A minibinder for the omega subunit of RNA polymerase

The target was DNA-directed RNA polymerase subunit omega from Planctomycetota.

Target sequence: MIEALKSDEIVNKVGGRFKLTALIQKRMLELMDGARPLIERDDRMTDLEVVIQEVLQDKLTIDYAASGLAEPE

Starting binder sequence: SALKRMVLHFMKKFADVETKVRKAIASGEEKDFEEAIRAIKRFLSDLRDTLEYGPLSYSGIKIPKWYIDVLEDILEAVEILKSQ

Here is the predicted structure of the unmutated complex.
């Protein structure tokens, strides 16, 4: 097992988790400001639950080029 | 609204956590990793306290378990990076 490869995978996972969480937070603010949900929403769902479902159903993606962030190498 | 202020509060704290984690990864220094780990643990504690035991616990706000699990995955990953 190559330790350098494991470190690169872990760094990428951490970066992906931060980007995912930032996407969730940004989308939550959009919904709170009146944006239309991208999934079927029932009355019991909070805005956060809607965003998480949008992510789980692949309605949102991390777009490094559109965000202006450097692509991970 | 109180919910929006709460969201903005946690967004700011999470950005601070990310800054510390990225600093640790860039430096490789144990003290920076220890600071990042403390920041993640504090963020998780604050999040759980706010949503389970704080003034908004009776508002019907629920955070899915997988969101907490994502944060715990970040903590575990940073701890592994520190050990390497």
């Amino acid at each position: 097992m190559i330790e350098a490869l494991k470190s690169d995978e872990i760094v990428n996972k951490v970066g992906g988790r931060f980007k995912l969480t930032a996407l969730i937070q940004k989308r939550m603010l959009e919904l709170m400001d009146g944006a239309r949900p991208l999934i079927e929403r029932d009355d019991r769902m909070t805005d956060l639950e809607v965003v998480i479902q949008e992510v789980l159903q692949d309605k949102l993606t991390i777009d490094y080029a559109a965000s202006g962030l450097a692509e991970p190498e | 609204s109180a919910l929006k202020r709460m969201v903005l509060h946690f967004m700011k704290k999470f950005a601070d956590v990310e800054t510390k984690v990225r600093k640790a990864i860039a430096s490789g220094e144990e003290k920076d990793f220890e600071e990042a780990i403390r920041a993640i643990k504090r963020f998780l504690s604050d999040l759980r306290d706010t949503l389970e035991y704080g003034p908004l616990s009776y508002s019907g706000i629920k955070i899915p378990k997988w969101y907490i699990d994502v944060l715990e995955d970040i903590l575990e990953a940073v701890e592994i990076l520190k050990s390497q």

All structures and binding effects described here came from calculation rather than measurement.

The first candidate carried E18T in the binder's first helix and L81Q in its third, and the predicted verdict was an impaired binder. Neither it nor the starting design could be placed reliably on the target, so contacts offered no explanation. The starting design remained the parent sequence, the best so far and the basis for the next candidate.

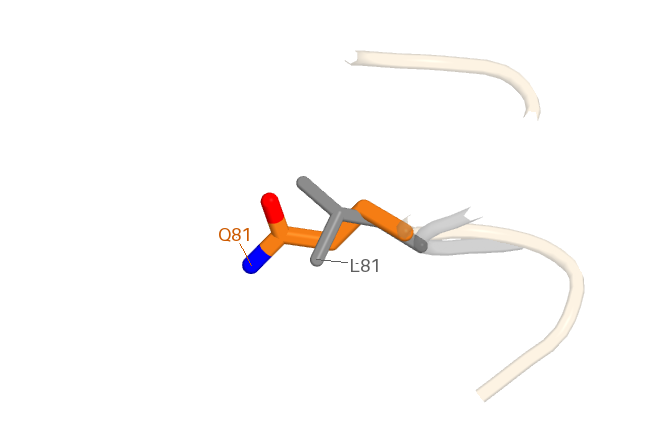
L81Q, with the old binder laid onto the new pose and no target residue near enough to draw; in close-ups the old side chain is gray, the new one orange and target residues blue. In every panel, a dashed line is a polar contact in that particular model; the discussion ignores those that don't recur across predictions.

What M11I, in the first helix, did to predicted binding was essentially nothing. A flexible hydrophobic side chain became a branched one, but the binding position stayed uncertain, and methionine was kept.

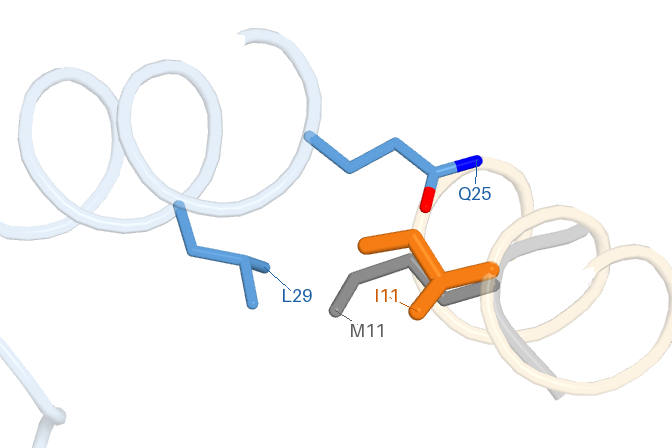
M11I beside target Q25 and L29.

Were the binder to take on E18Q and L81D, the expected result would be a loss of binding. The pair removed a negative charge from the first helix and put one in place of a leucine in the third. With no dependable model of the complex, neither could be singled out, and both were discarded.

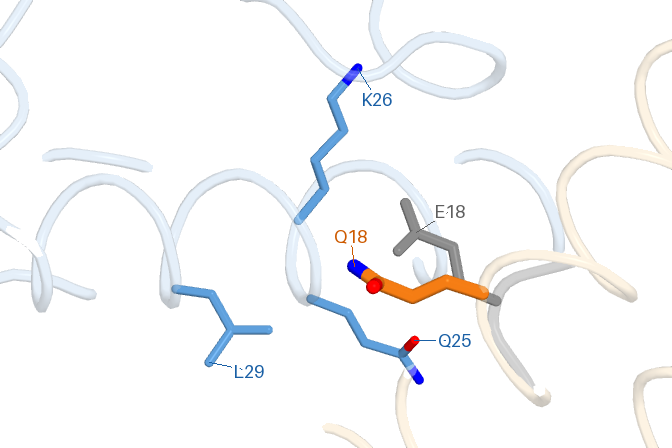
E18Q near target Q25, K26 and L29, with the old binder laid onto the new pose.

After K4M in the first helix and I74L in the third, the binder was predicted to bind more loosely. One replacement removed a positive charge and the other moved a side-chain branch. The docking remained unresolved, and the parent sequence stood.

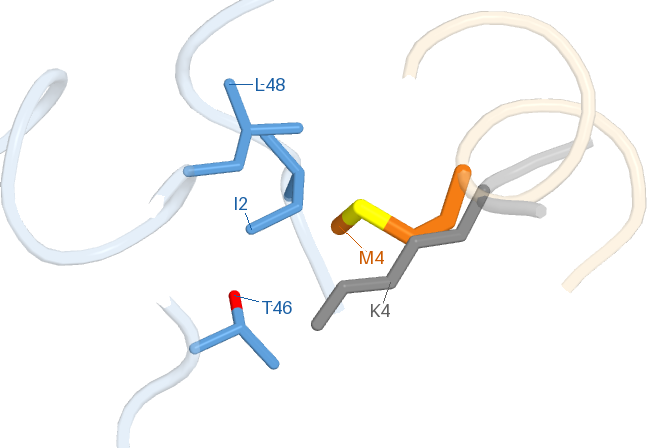
K4M near target I2, T46 and L48, with the old binder laid onto the new pose.

For I74T with L81K, the computed verdict was a weaker binder, and the pair was dropped. Both made hydrophobic positions on the third helix more polar. Lost nonpolar surface may have mattered, although no trustworthy contacts were available to show it.

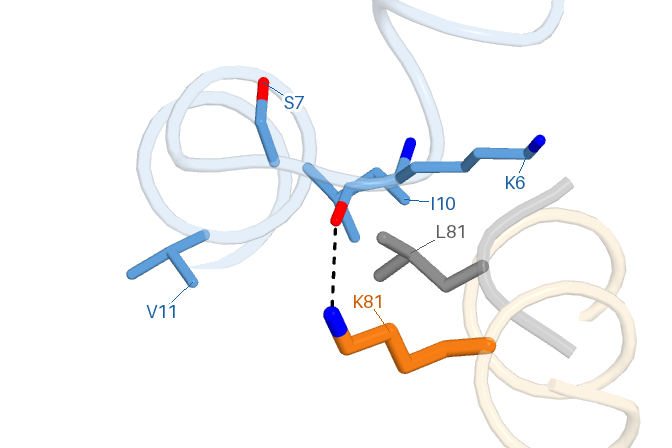
L81K beside target K6, S7, I10 and V11.

The effect of K4F with D73N was to reduce predicted binding. The first helix lost a positive charge and the third a negative one, but the uncertain placement left the cause open. Neither replacement was kept.

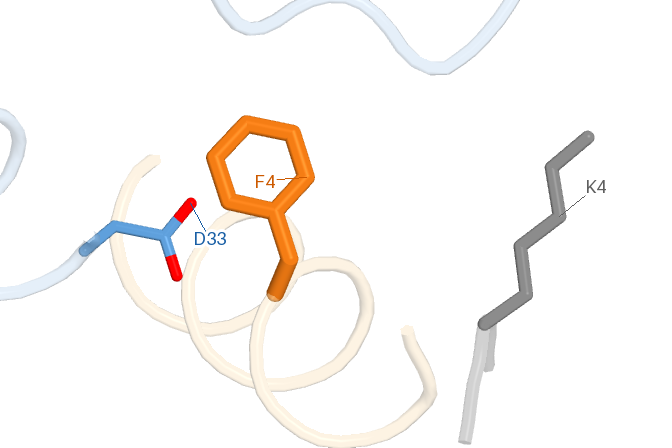
K4F near target D33, with the old binder laid onto the new pose.

Were K62R introduced into the third helix, no real change in binding would be expected. Arginine preserved the positive charge and found no consistent partner on the target, so the parent sequence kept its lysine.

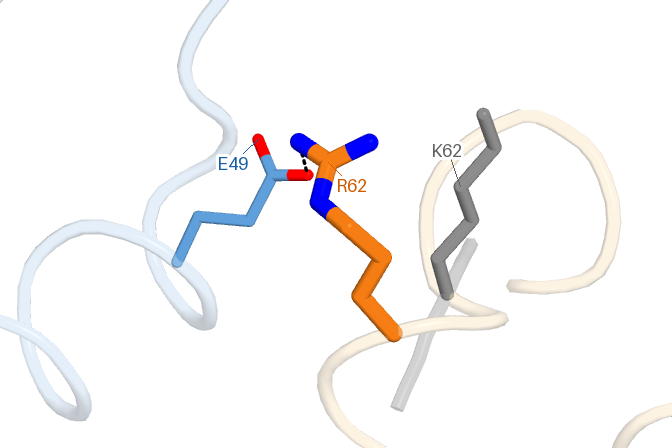
K62R near target E49, with the old binder laid onto the new pose.

With R22H in the first helix and I74M in the third, modelled binding became looser, and the candidate was set aside. Again there was no reliable complex to interpret. Every candidate altering I74 had fared worse, but each had also carried a second replacement.

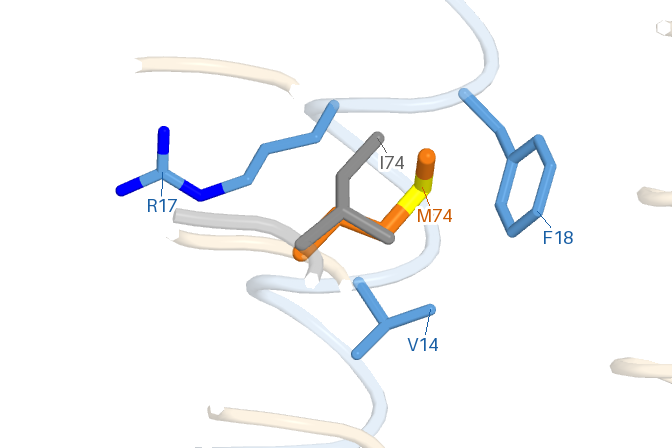
I74M beside target V14, R17 and F18.

The predicted verdict on L3N was an equivalent binder. A polar amide near the start of the first helix left the docking as uncertain as leucine had, and it was not adopted.

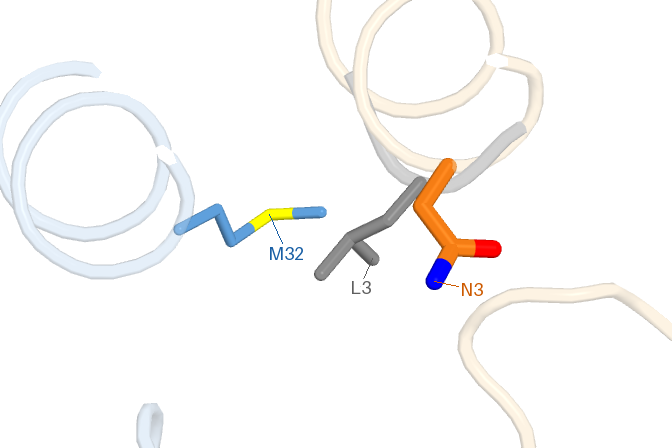
L3N near target M32, with the old binder laid onto the new pose.

What V7Q and F14S did together was lower predicted binding. They stripped two hydrophobic side chains from one face of the first helix, which could have cost packing surface, though no firm placement supported that reading. The parent sequence was unchanged.

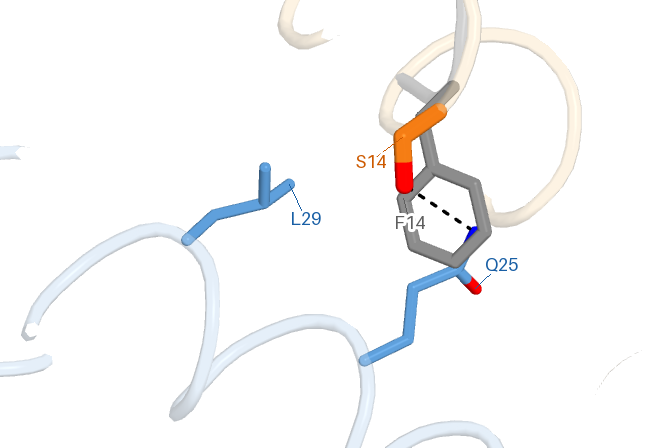
F14S near target Q25 and L29, with the old binder laid onto the new pose.

Were the binder to take on S27T and A77M, the predicted result would be a large improvement in binding. Where the parent sequence had lacked a credible docking position, M77 on the third helix now lay against target I10, K13 and V14. Methionine reaches much farther than alanine and can mould itself to aliphatic side chains, including the hydrocarbon stem of a lysine. T27, on the first helix, made no lasting target contact. M77 was therefore the likelier contributor, though the two were never tested apart. This candidate became the parent sequence.

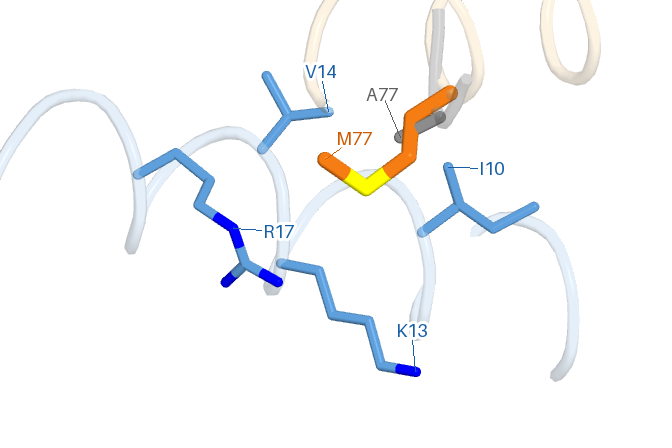
A77M among target I10, K13, V14 and R17.

After W66F, also in the third helix, the binder was predicted to bind far more tightly. Tryptophan had rested on target T21 and I24; phenylalanine kept both and added L48. Elsewhere, binder V7 gained contact with target M28. The smaller, wholly nonpolar ring may have fitted this largely aliphatic patch better and let the neighbouring helix settle against the target. Since it was the only replacement, the gain could be assigned to it, and F66 was carried forward.

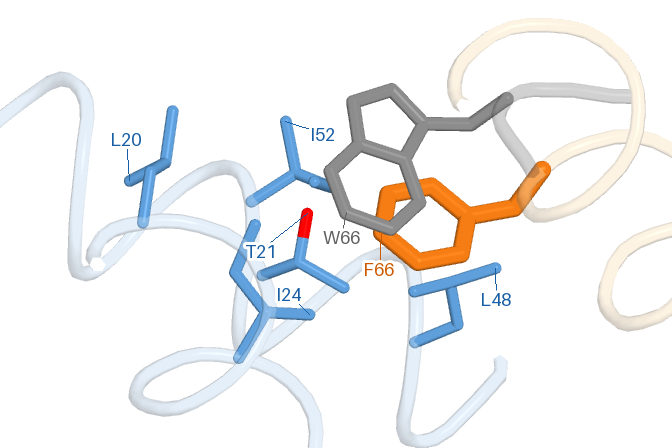
W66F among target L20, T21, I24, L48 and I52.

For L8K in the first helix with I80E in the third, the computed verdict was an equivalent binder. K8 still leaned on target L29, as leucine had. E80 retained the isoleucine's contact with target I10 and added a salt bridge to target K6, while binder K4 lost contact with L29. Long charged side chains could apparently supply packing through their stems, but the new ion pair came with no net benefit. The pair was not retained.

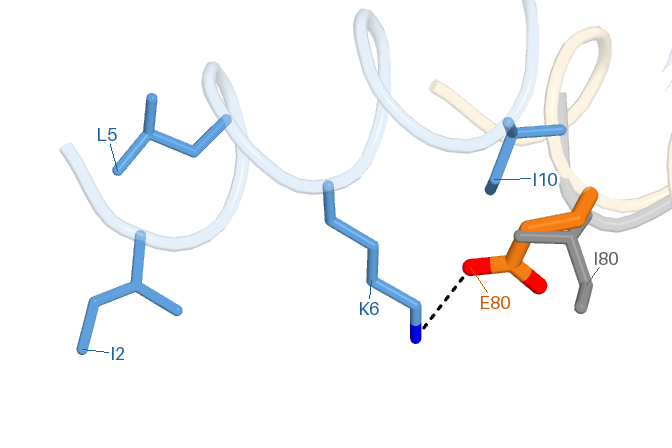
I80E beside target I2, L5, K6 and I10.

V7F, in the first helix, did essentially nothing to predicted binding. Valine already touched target M28, L29 and M32, and phenylalanine extended this to Q25. However, binder K4, K62 and Y67 lost their packing against target L29, E49 and Q25, respectively. The larger ring seemed to redistribute contact rather than add to it, and valine stayed.

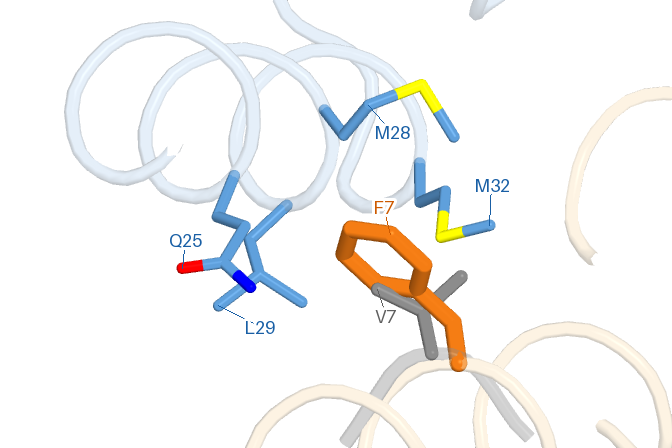
V7F among target Q25, M28, L29 and M32.

Were L3S and P64V made together, the expected result would be improved binding. Leucine in the first helix had packed against target M32, which serine only grazed. Position 64, in the third helix, had no persistent target contact as either proline or valine. Binder Y58 gained contact with target T46, while binder K4 and K62 lost packing against target L29 and E49. These shifts did not clearly explain the gain. Removing proline restores a backbone hydrogen-bond donor and might have steadied the helix, but neither replacement was examined alone. Both entered the parent sequence.

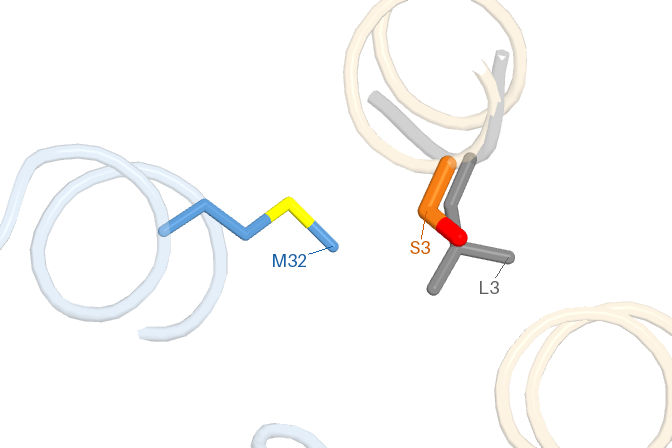
L3S beside target M32.

After S59T and V70Y, both in the third helix, the binder was predicted to bind more loosely. Serine had sat against target T46, whereas threonine scarcely reached it. Tyrosine kept the valine's contact with target R17 and extended to L20. Either the weakened T46 contact or crowding by the bulky ring could have been responsible, and both replacements were rejected.

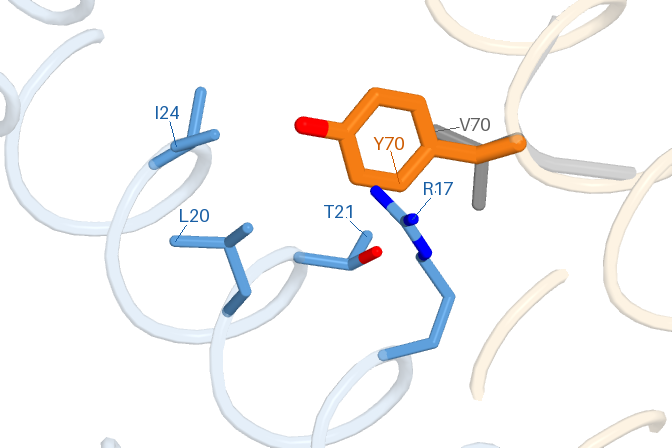
V70Y among target R17, L20, T21 and I24.

For V7F combined with the loop replacement G54E, the predicted verdict was an equivalent binder. Phenylalanine again added target Q25 to the valine's contacts with M28, L29 and M32, and binder Y67 again lost its packing on Q25, suggesting competition for the same surface. Neither glycine nor glutamate at position 54 engaged the target steadily. The parent sequence was retained.

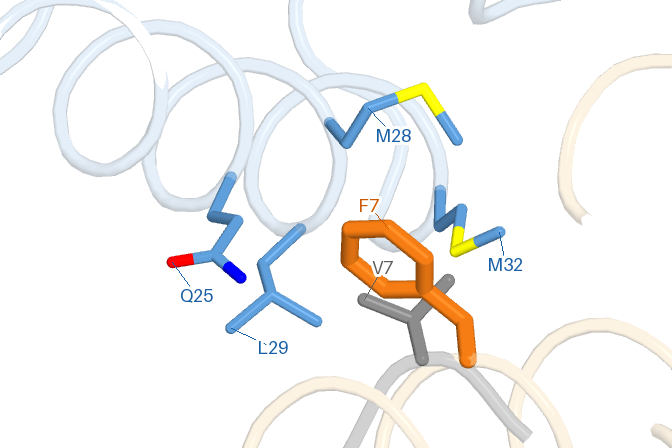
V7F, in the candidate also carrying G54E, among target Q25, M28, L29 and M32.

The best design overall carried L3S, S27T, P64V, W66F and A77M. It was predicted to bind far better than the starting design, with a confidently modelled interface.

Final binder sequence: SASKRMVLHFMKKFADVETKVRKAIATGEEKDFEEAIRAIKRFLSDLRDTLEYGPLSYSGIKIVKFYIDVLEDILEMVEILKSQ

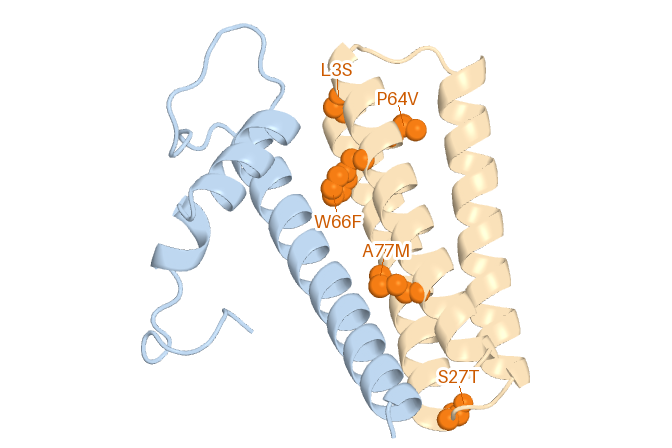
The whole final complex, with the target pale blue, the binder pale orange and side chains that differ from the start as orange spheres.

Against this target, the predictions favored a broad hydrophobic face formed by the binder's first and third helices. The clearest preference was for phenylalanine over tryptophan at position 66, against target T21, I24 and L48. A long, flexible nonpolar residue at 77, against target I10, K13 and V14, also appeared valuable. Around these, binder I74 covered target R17 and F18, I80 and L81 met target I10, and I63 met target M28. On the first helix, V7, L8 and M11 gathered around target L29, while F14, E18 and V21 lay against target F18. Valine sufficed at position 7.

Complementary polar groups completed the modelled interface. Binder K4, K62 and D73 formed salt bridges with target D33, E49 and R17, respectively, and binder Y67 and Q84 hydrogen-bonded to target Q25 and S7. Binder Y58 and the small S59 lay against target T46.

The predictions argued against making positions 7, 14, 74 and 81 polar, removing the charges at 4 and 73, or enlarging 59 and 70. These cautions were tentative, since all came from paired replacements and most from candidates with uncertain docking. Extra bulk at 7 brought no predicted advantage, nor did the candidate with an added salt bridge at 80. What the predictions favored was nonpolar side chains sized to their patch of the target, with matching charges around them.